The starting design is a 119-residue nanobody set against an ABM domain-containing protein from Bacteroidota.

Target sequence: MSIYLTVVVKAKPEHQQEIKTLLYSLPELSKKEEACIEYDVHQSIDDENTFILNEKWESVDGLDLHNDQSYSKEFFASFDKLQEQPIIYRSK

Starting nanobody: EVQLVESGGGLVQAGGSLRLSCAASGFRIMFNMMYWYRQAPGKQRVVVASIRPNGITDYSNSVKGRFTISRDNAKNTVYLQMNSLKPEDTAVYYCARGIADDDPDVDHWGQGTQVTVSS

The two are predicted to dock like this:
């Protein structure tokens, strides 16, 4: 069963460009994964520190494998550069 | 391989407190519905608390106001802070990962940790 994710990431202002660069690198890498159906990153017009990720994965197992990739771990290691931990909405 | 390892259980007097921990591996808790369940002697396993990927928490009526579920996404660990413990809280407590679809079932369980509340 596929799973949709909407992820809201709020960078600290002093780290915005670093976080932007990291997040915008994720779609190309993630789309190479067999289980990745969709992966898009957008920056909020109303708050340039806020980024929205829209993802679709074929299965929970596919998402688990994605979260074990080196680029996913790099993102998890950057949480101290965010205003808050990412907020994740799962949908179908 | 998905694993959930509970710790922090033990014997405590009524009115006391315990903090349970659930260390997860093989997945990231921040993307998953996470639960604490408990099973009292001779009874069915029932949900105690949940935390959603978006951080929203929920509690059974029997523990609301006394128990707090929380998580540390960096340590990939879920917690259950249990305050004002009562003898009826005596149970094996299980950490669980919910299935990502509409099925309310759990797809992975921890081994459980015993909590015993004496009068």
């Amino acid at each position: 069963m596929s799973i949709y994710l909407t992820v809201v990431v709020k960078a600290k202002p002093e780290h915005q460009q670093e976080i932007k660069t990291l997040l915008y690198s994720l779609p190309e890498l993630s789309k190479k994964e067999e289980a990745c159906i969709e992966y898009d990153v957008h920056q909020s017009i109303d708050d340039e520190n806020t980024f929205i990720l829209n993802e679709k994965w074929e299965s929970v197992d596919g998402l688990d494998l994605h979260n074990d990739q080196s680029y996913s771990k790099e993102f998890f290691a950057s949480f101290d550069k965010l205003q808050e931990q990412p907020i994740i909405y799962r949908s179908k | 391989e998905v694993q959930l390892v509970e710790s922090g259980g033990g014997l405590v007097q009524a009115g006391g407190s315990l903090r349970l921990s659930c260390a997860a591996s093989g997945f990231r808790i921040m993307f998953n519905m996470m639960y604490w369940y408990r099973q009292a002697p001779g009874k069915q396993r029932v949900v105690v608390a949940s935390i959603r990927p978006n951080g929203i928490t929920d509690y059974s009526n029997s523990v609301k106001g006394r128990f707090t579920i929380s998580r540390d996404n960096a340590k990939n660990t879920v917690y259950l802070q249990m305050n004002s413990l009562k003898p009826e809280d005596t149970a094996v407590y299980y950490c669980a990962r919910g299935i990502a679809d509409d099925d309310p079932d759990v797809d992975h369980w921890g081994q459980g940790t015993q909590v015993t509340v004496s009068s």

Residues are numbered sequentially along each chain, without an antibody scheme. All structures here are computed, as is the direction of every change in binding, and none has been checked by experiment.

The binder's CDR1 loop lays R28, M30 and F31 across a largely nonpolar target patch formed by L5, N67, F76, F79, P86 and I88. In CDR2, P53 and N54 meet the target strand running from I88 to R90. Framework residue N73 hydrogen-bonds to target Q85, while R97 and D102 in CDR3 form salt bridges with target D64 and K92, respectively.

## Round 1: position 28

What follows from replacing R with F at position 28, in CDR1?

Result: R to F is expected to hurt. Binder R28 rests against target N67 and F76, whereas the variant cannot be placed with confidence. Arginine's long, flexible chain and polar tip may suit this mixed surface better than a rigid ring does. R28 stays.

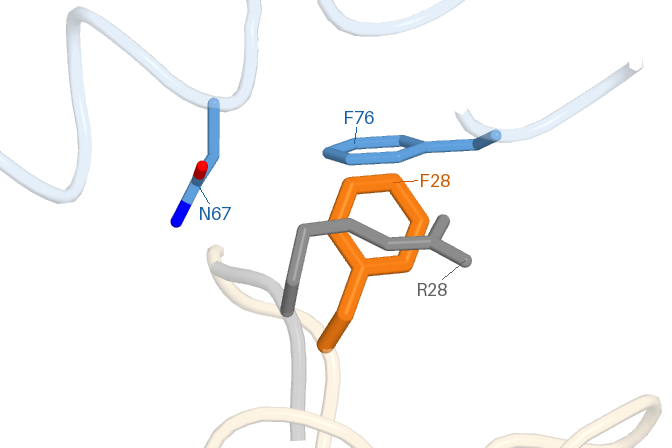
R to F at binder position 28, with the old side chain in gray, the new one in orange, and target N67 and F76 in blue. Dashes in these pictures mark polar contacts in a single prediction; the description keeps to bonds found in a majority of the models.

## Round 2: position 100

How does A to Q at position 100, in CDR3, affect the design?

Result: It is expected to make little difference. Binder A100 only grazes target R90, and glutamine merely brushes target M1 and R90. The longer polar side chain apparently finds no firm partner, and the starting design is kept.

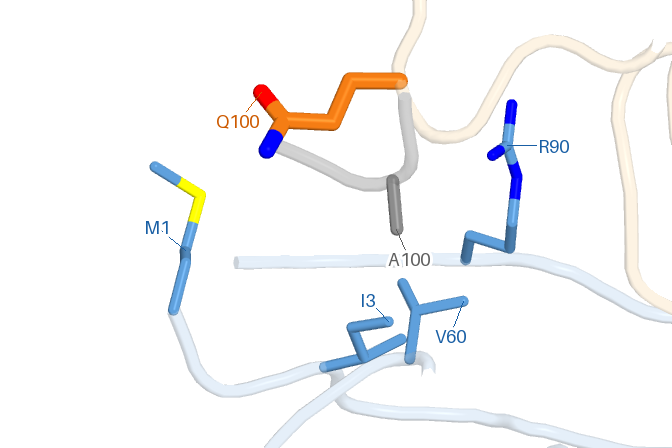
A to Q at binder position 100, with target M1, I3, V60 and R90.

## Round 3: position 28

What does R to I at position 28 do?

Result: This replacement is expected to hurt badly. No reliable binding arrangement emerges, so any explanation is an inference. Short, branched isoleucine may be unable to lie along target N67 and F76 as arginine does. The replacement is dropped.

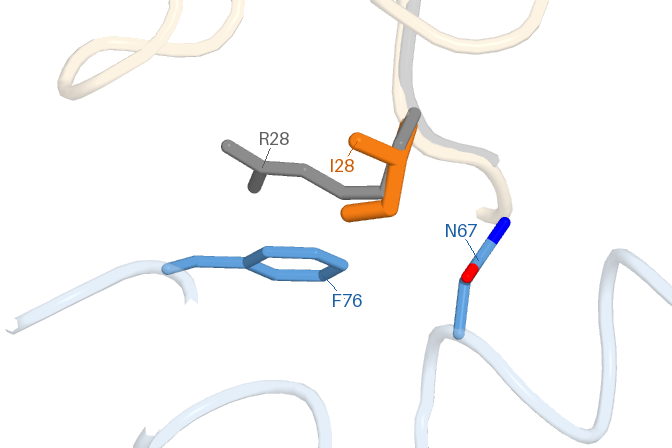
R to I at binder position 28, beside target N67 and F76.

## Round 4: position 31

How does the design fare with F to D at position 31, in CDR1?

Result: Aspartate is expected to hurt a great deal. Binder F31 nestles among target L5, N67, F76 and I88, and without it the model settles on no dependable placement. Removing the ring and putting a charge among mostly oily neighbours probably costs both packing and hydration. F31 is retained.

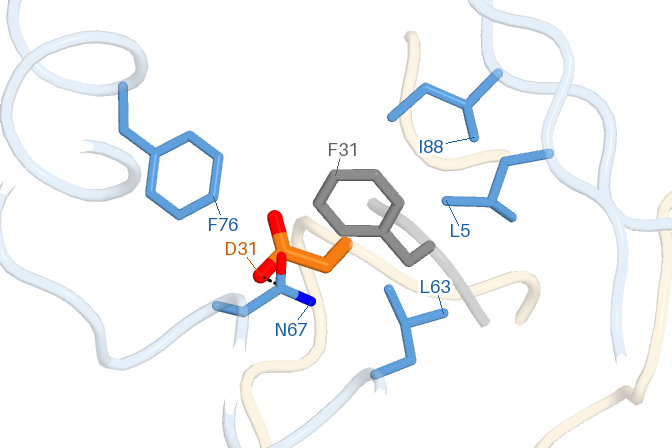
F to D at binder position 31, among target L5, L63, N67, F76 and I88.

## Round 5: position 54

What is the effect of N to G at position 54, in CDR2?

Result: It is expected to hurt severely. Binder N54 shares a backbone-to-backbone hydrogen bond with target I88 and leans on Y89; how the variant would sit is uncertain. Glycine could form the same bond, so the likelier costs are a looser loop and the missing side chain. The design is left unchanged.

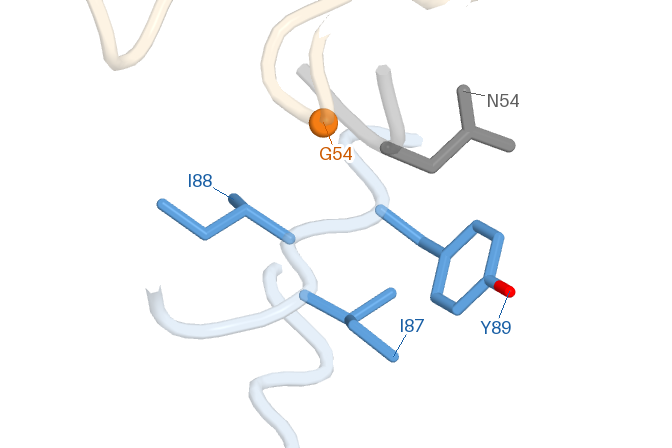
N to G at binder position 54, alongside target I87, I88 and Y89.

## Round 6: position 32

What happens with N to R at position 32, in CDR1?

Result: Arginine here is expected to hurt. Binder N32 has only glancing contact with target V60 and R90, and the variant yields no trustworthy complex. A long, positive side chain might crowd the site or be repelled by target R90. The starting design remains the best design so far.

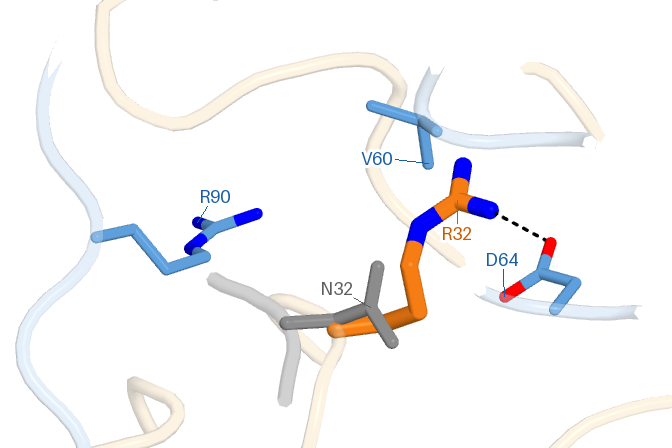
N to R at binder position 32, with target V60, D64 and R90.

## Round 7: position 31

How does F to Y at position 31 compare with the best design so far?

Result: Tyrosine is expected to help. It preserves the ring's contacts with target L5, N67, F76 and I88 and also reaches L63. Elsewhere, target Q85 gains hydrogen bonds from binder framework residues D72 and N73, the latter involving the backbone. Tyrosine adds just a hydroxyl, so it plausibly fills the site more fully without sacrificing aromatic packing, though the framework bonds may also contribute. Y31 is carried forward.

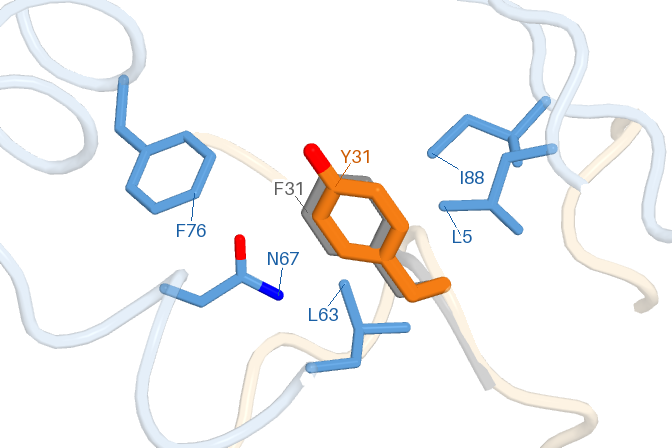
F to Y at binder position 31, among target L5, L63, N67, F76 and I88.

## Round 8: position 101

What comes of D to E at position 101, in CDR3?

Result: No appreciable change is expected. Binder D101 just skims target R90, and the longer glutamate makes no lasting contact with the target. The charge is conserved and there seems to be little contact to lose. D101 stays.

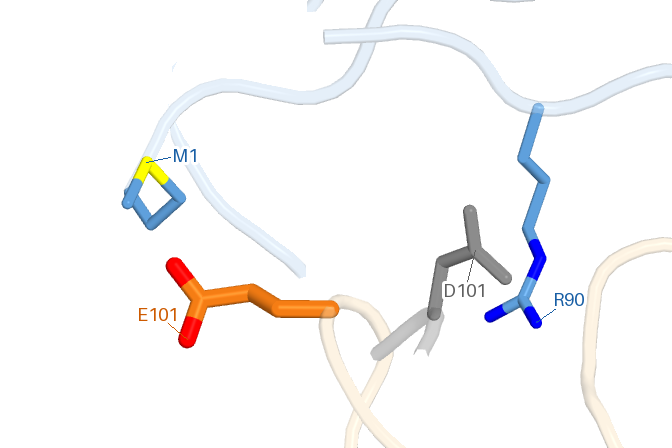
D to E at binder position 101, with target M1 and R90.

## Round 9: position 53

What does P to D at position 53, in CDR2, do to the design?

Result: The replacement is expected to hurt greatly. Binder P53 sits against target I88 and R90, but the variant has no convincing fit. Although an acid might seem a natural partner for target R90, proline's nonpolar ring and its restraint on the backbone probably matter more. P53 is kept.

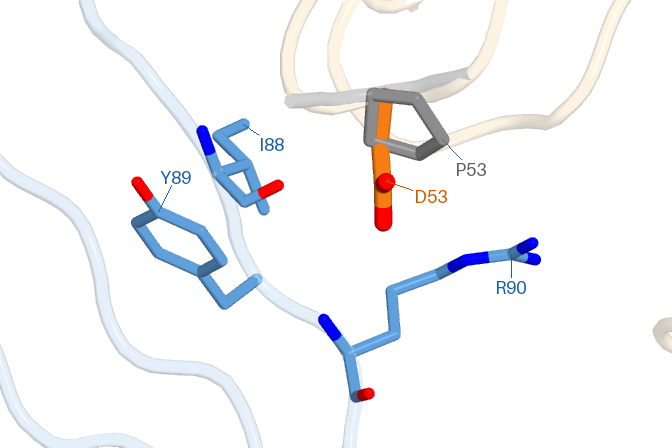
P to D at binder position 53, with the variant laid onto the earlier design's pose beside target I88, Y89 and R90.

## Round 10: position 32

How does N to H at position 32 turn out?

Result: This one is expected to help. In the best design so far, binder N32 only brushes target R90, while histidine forms a hydrogen bond with target D64. Its compact ring may present a donor at a suitable distance from the acid, without arginine's length and permanent charge. H32 joins Y31 in the design.

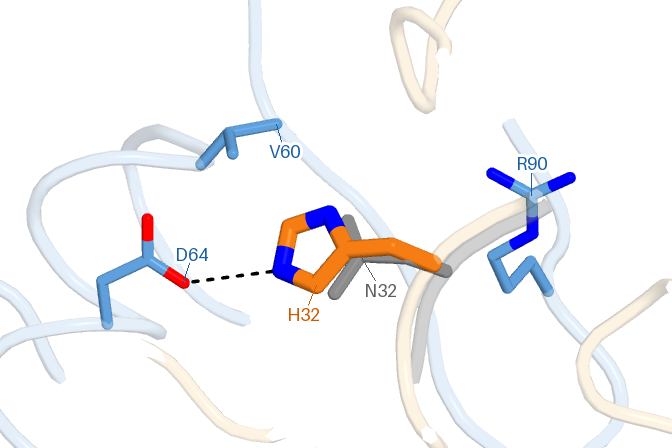
N to H at binder position 32, with target V60, D64 and R90.

## Round 11: position 28

With Y31 and H32 in the binder, what does R to F at position 28 do?

Result: It is expected to hurt here too. Arginine contacts both N67 and F76 of the target, while phenylalanine keeps only F76. Pairing two aromatic rings apparently does not make up for what arginine offers, so R28 remains.

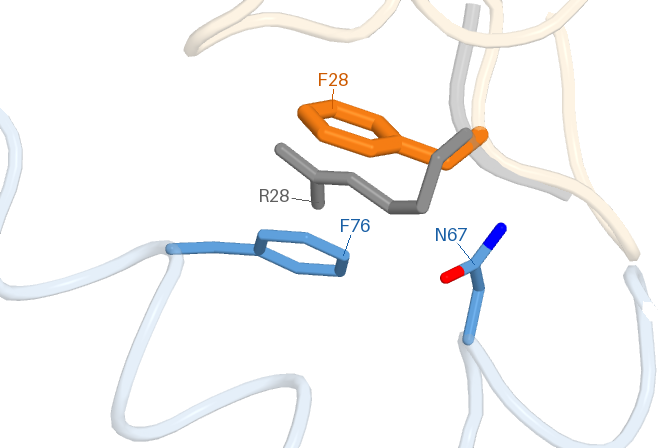
R to F at binder position 28, next to target N67 and F76.

## Round 12: positions 33 and 54

What happens when M to P at position 33, in CDR1, comes together with N to D at position 54, in CDR2?

Result: The pair is expected to help. Binder M33 hardly reaches target R90, whereas proline rests against it. Binder N54 by now has only faint contact with target I87 and I88; aspartate recovers the backbone hydrogen bond to I88 and the contact with Y89 seen at the start. Binder A100 and D101 also settle against target V60, while binder M30 loses touch with target P86.

Proline may steady CDR1, and aspartate may suit a strand that carries the target's positive R90. Neither replacement is tried alone, so the gain cannot be assigned to either. Both are carried forward.

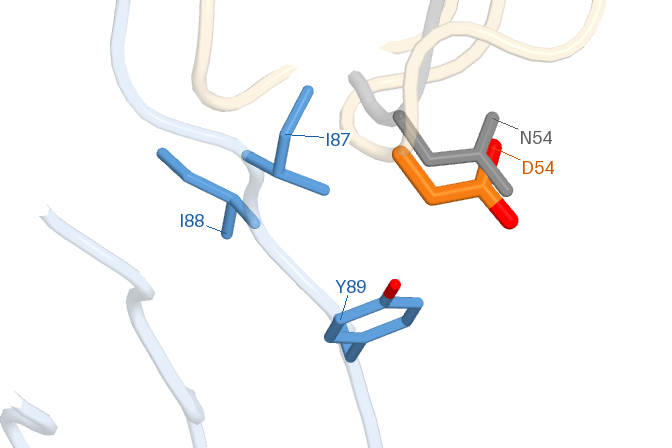
N to D at binder position 54, alongside target I87, I88 and Y89.

## Round 13: position 28

Now that the binder also carries P33 and D54, how does R to F at position 28 fare?

Result: Phenylalanine is expected to hurt substantially. It keeps arginine's contacts with target N67 and F76 and adds F79, and binder D101 gains a backbone hydrogen bond to target R90. However, binder D72 loses its hydrogen bond to target Q85, and binder A74 comes away from target F79. The ring may displace the framework, but the contacts do not account for so large a loss. R28 is retained.

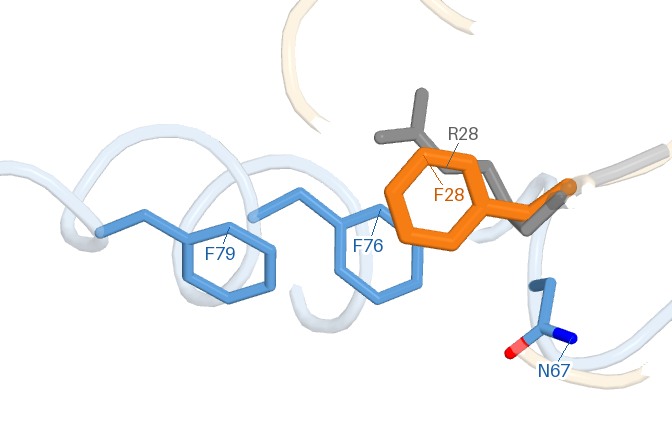
R to F at binder position 28, with target N67, F76 and F79.

## Round 14: position 53

What is the effect of P to L at position 53?

Result: Leucine is expected to hurt sharply. Binder P53 now has a backbone hydrogen bond with target I88 as well as lying against I88 and R90, and the variant cannot be positioned reliably. Since both an acidic and a nonpolar replacement do poorly, proline's particular shape is probably what counts. P53 stays.

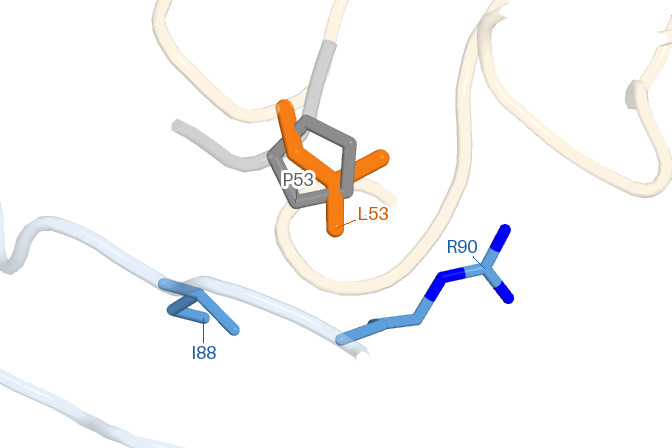
P to L at binder position 53, beside target I88 and R90.

## Round 15: position 100

What follows from A to S at position 100?

Result: The change is expected to hurt. In the best design so far, binder A100 fits against target V60 and makes a backbone hydrogen bond to target R90. Serine only grazes target I3, V60 and R90, and binder D101 loses its contact with V60 too. A hydroxyl may be unwelcome beside that nonpolar valine. The neutral outcome for glutamine came before this part of CDR3 lay so close to the target. A100 is kept.

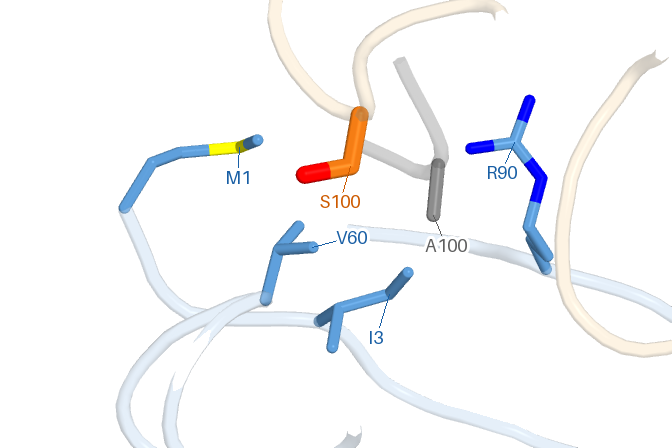
A to S at binder position 100, with target M1, I3, V60 and R90.

## Round 16: position 31

How does the design respond to Y to I at position 31?

Result: Isoleucine is expected to hurt. Binder Y31 spans target L5, L63, N67, F76 and I88, of which isoleucine retains only L63. Binder R71 gains a backbone hydrogen bond to target Q85, but binder D72 loses its bond to that residue, and the salt bridge between binder R97 and target D64 disappears. Nonpolar character alone seems insufficient without the reach of a ring. Y31 remains.

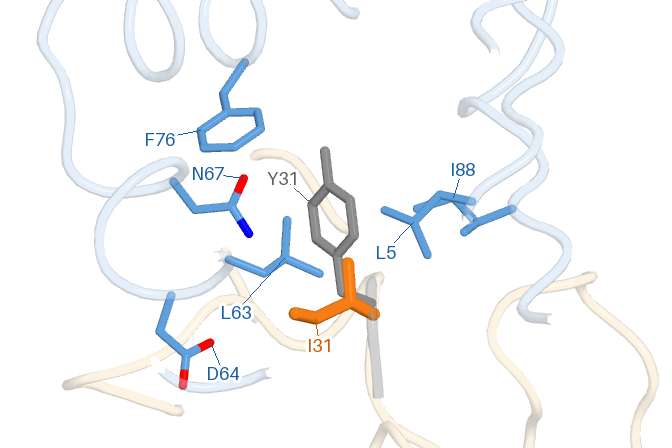
Y to I at binder position 31, among target L5, L63, D64, N67, F76 and I88.

## The overall best design

The best design comes from round 12 and carries F to Y at position 31, N to H at position 32, M to P at position 33 and N to D at position 54. It is predicted to bind far better than the starting design, with moderate confidence in the modelled interface.

Final nanobody: EVQLVESGGGLVQAGGSLRLSCAASGFRIMYHPMYWYRQAPGKQRVVVASIRPDGITDYSNSVKGRFTISRDNAKNTVYLQMNSLKPEDTAVYYCARGIADDDPDVDHWGQGTQVTVSS

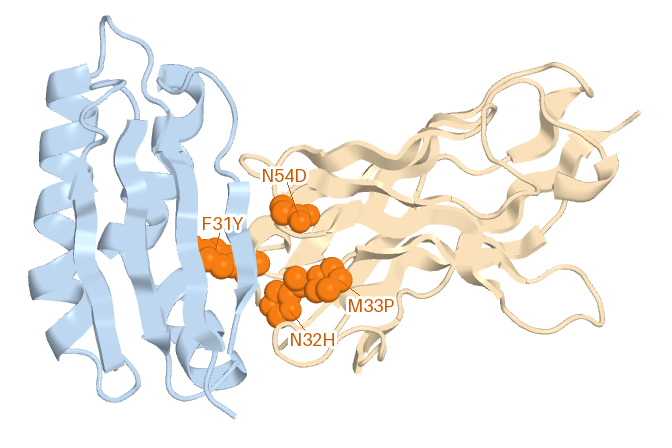
The whole final complex, with the target in pale blue, the binder in pale orange and the side chains that differ from the start as orange spheres.

## What this target wants

The predictions favor an aromatic ring at binder position 31, tyrosine above phenylalanine, covering the target patch around L5, L63, F76 and I88. Beside it they favor arginine at 28, lying along target N67 and F76, and histidine at 32, within hydrogen-bonding reach of target D64. Along the target strand from I88 to R90, they favor proline at binder position 53, with proline at 33 and aspartate at 54 supported only as a pair. Once CDR3 meets target V60, small, nonpolar alanine is preferred to serine at 100.

Binder M30, R97 and framework residues D72 to A74 also carry the modelled interface, though none was varied. The replacements that the predictions advise against are phenylalanine or isoleucine at 28, aspartate or isoleucine at 31, arginine at 32, aspartate or leucine at 53, glycine at 54 and serine at 100.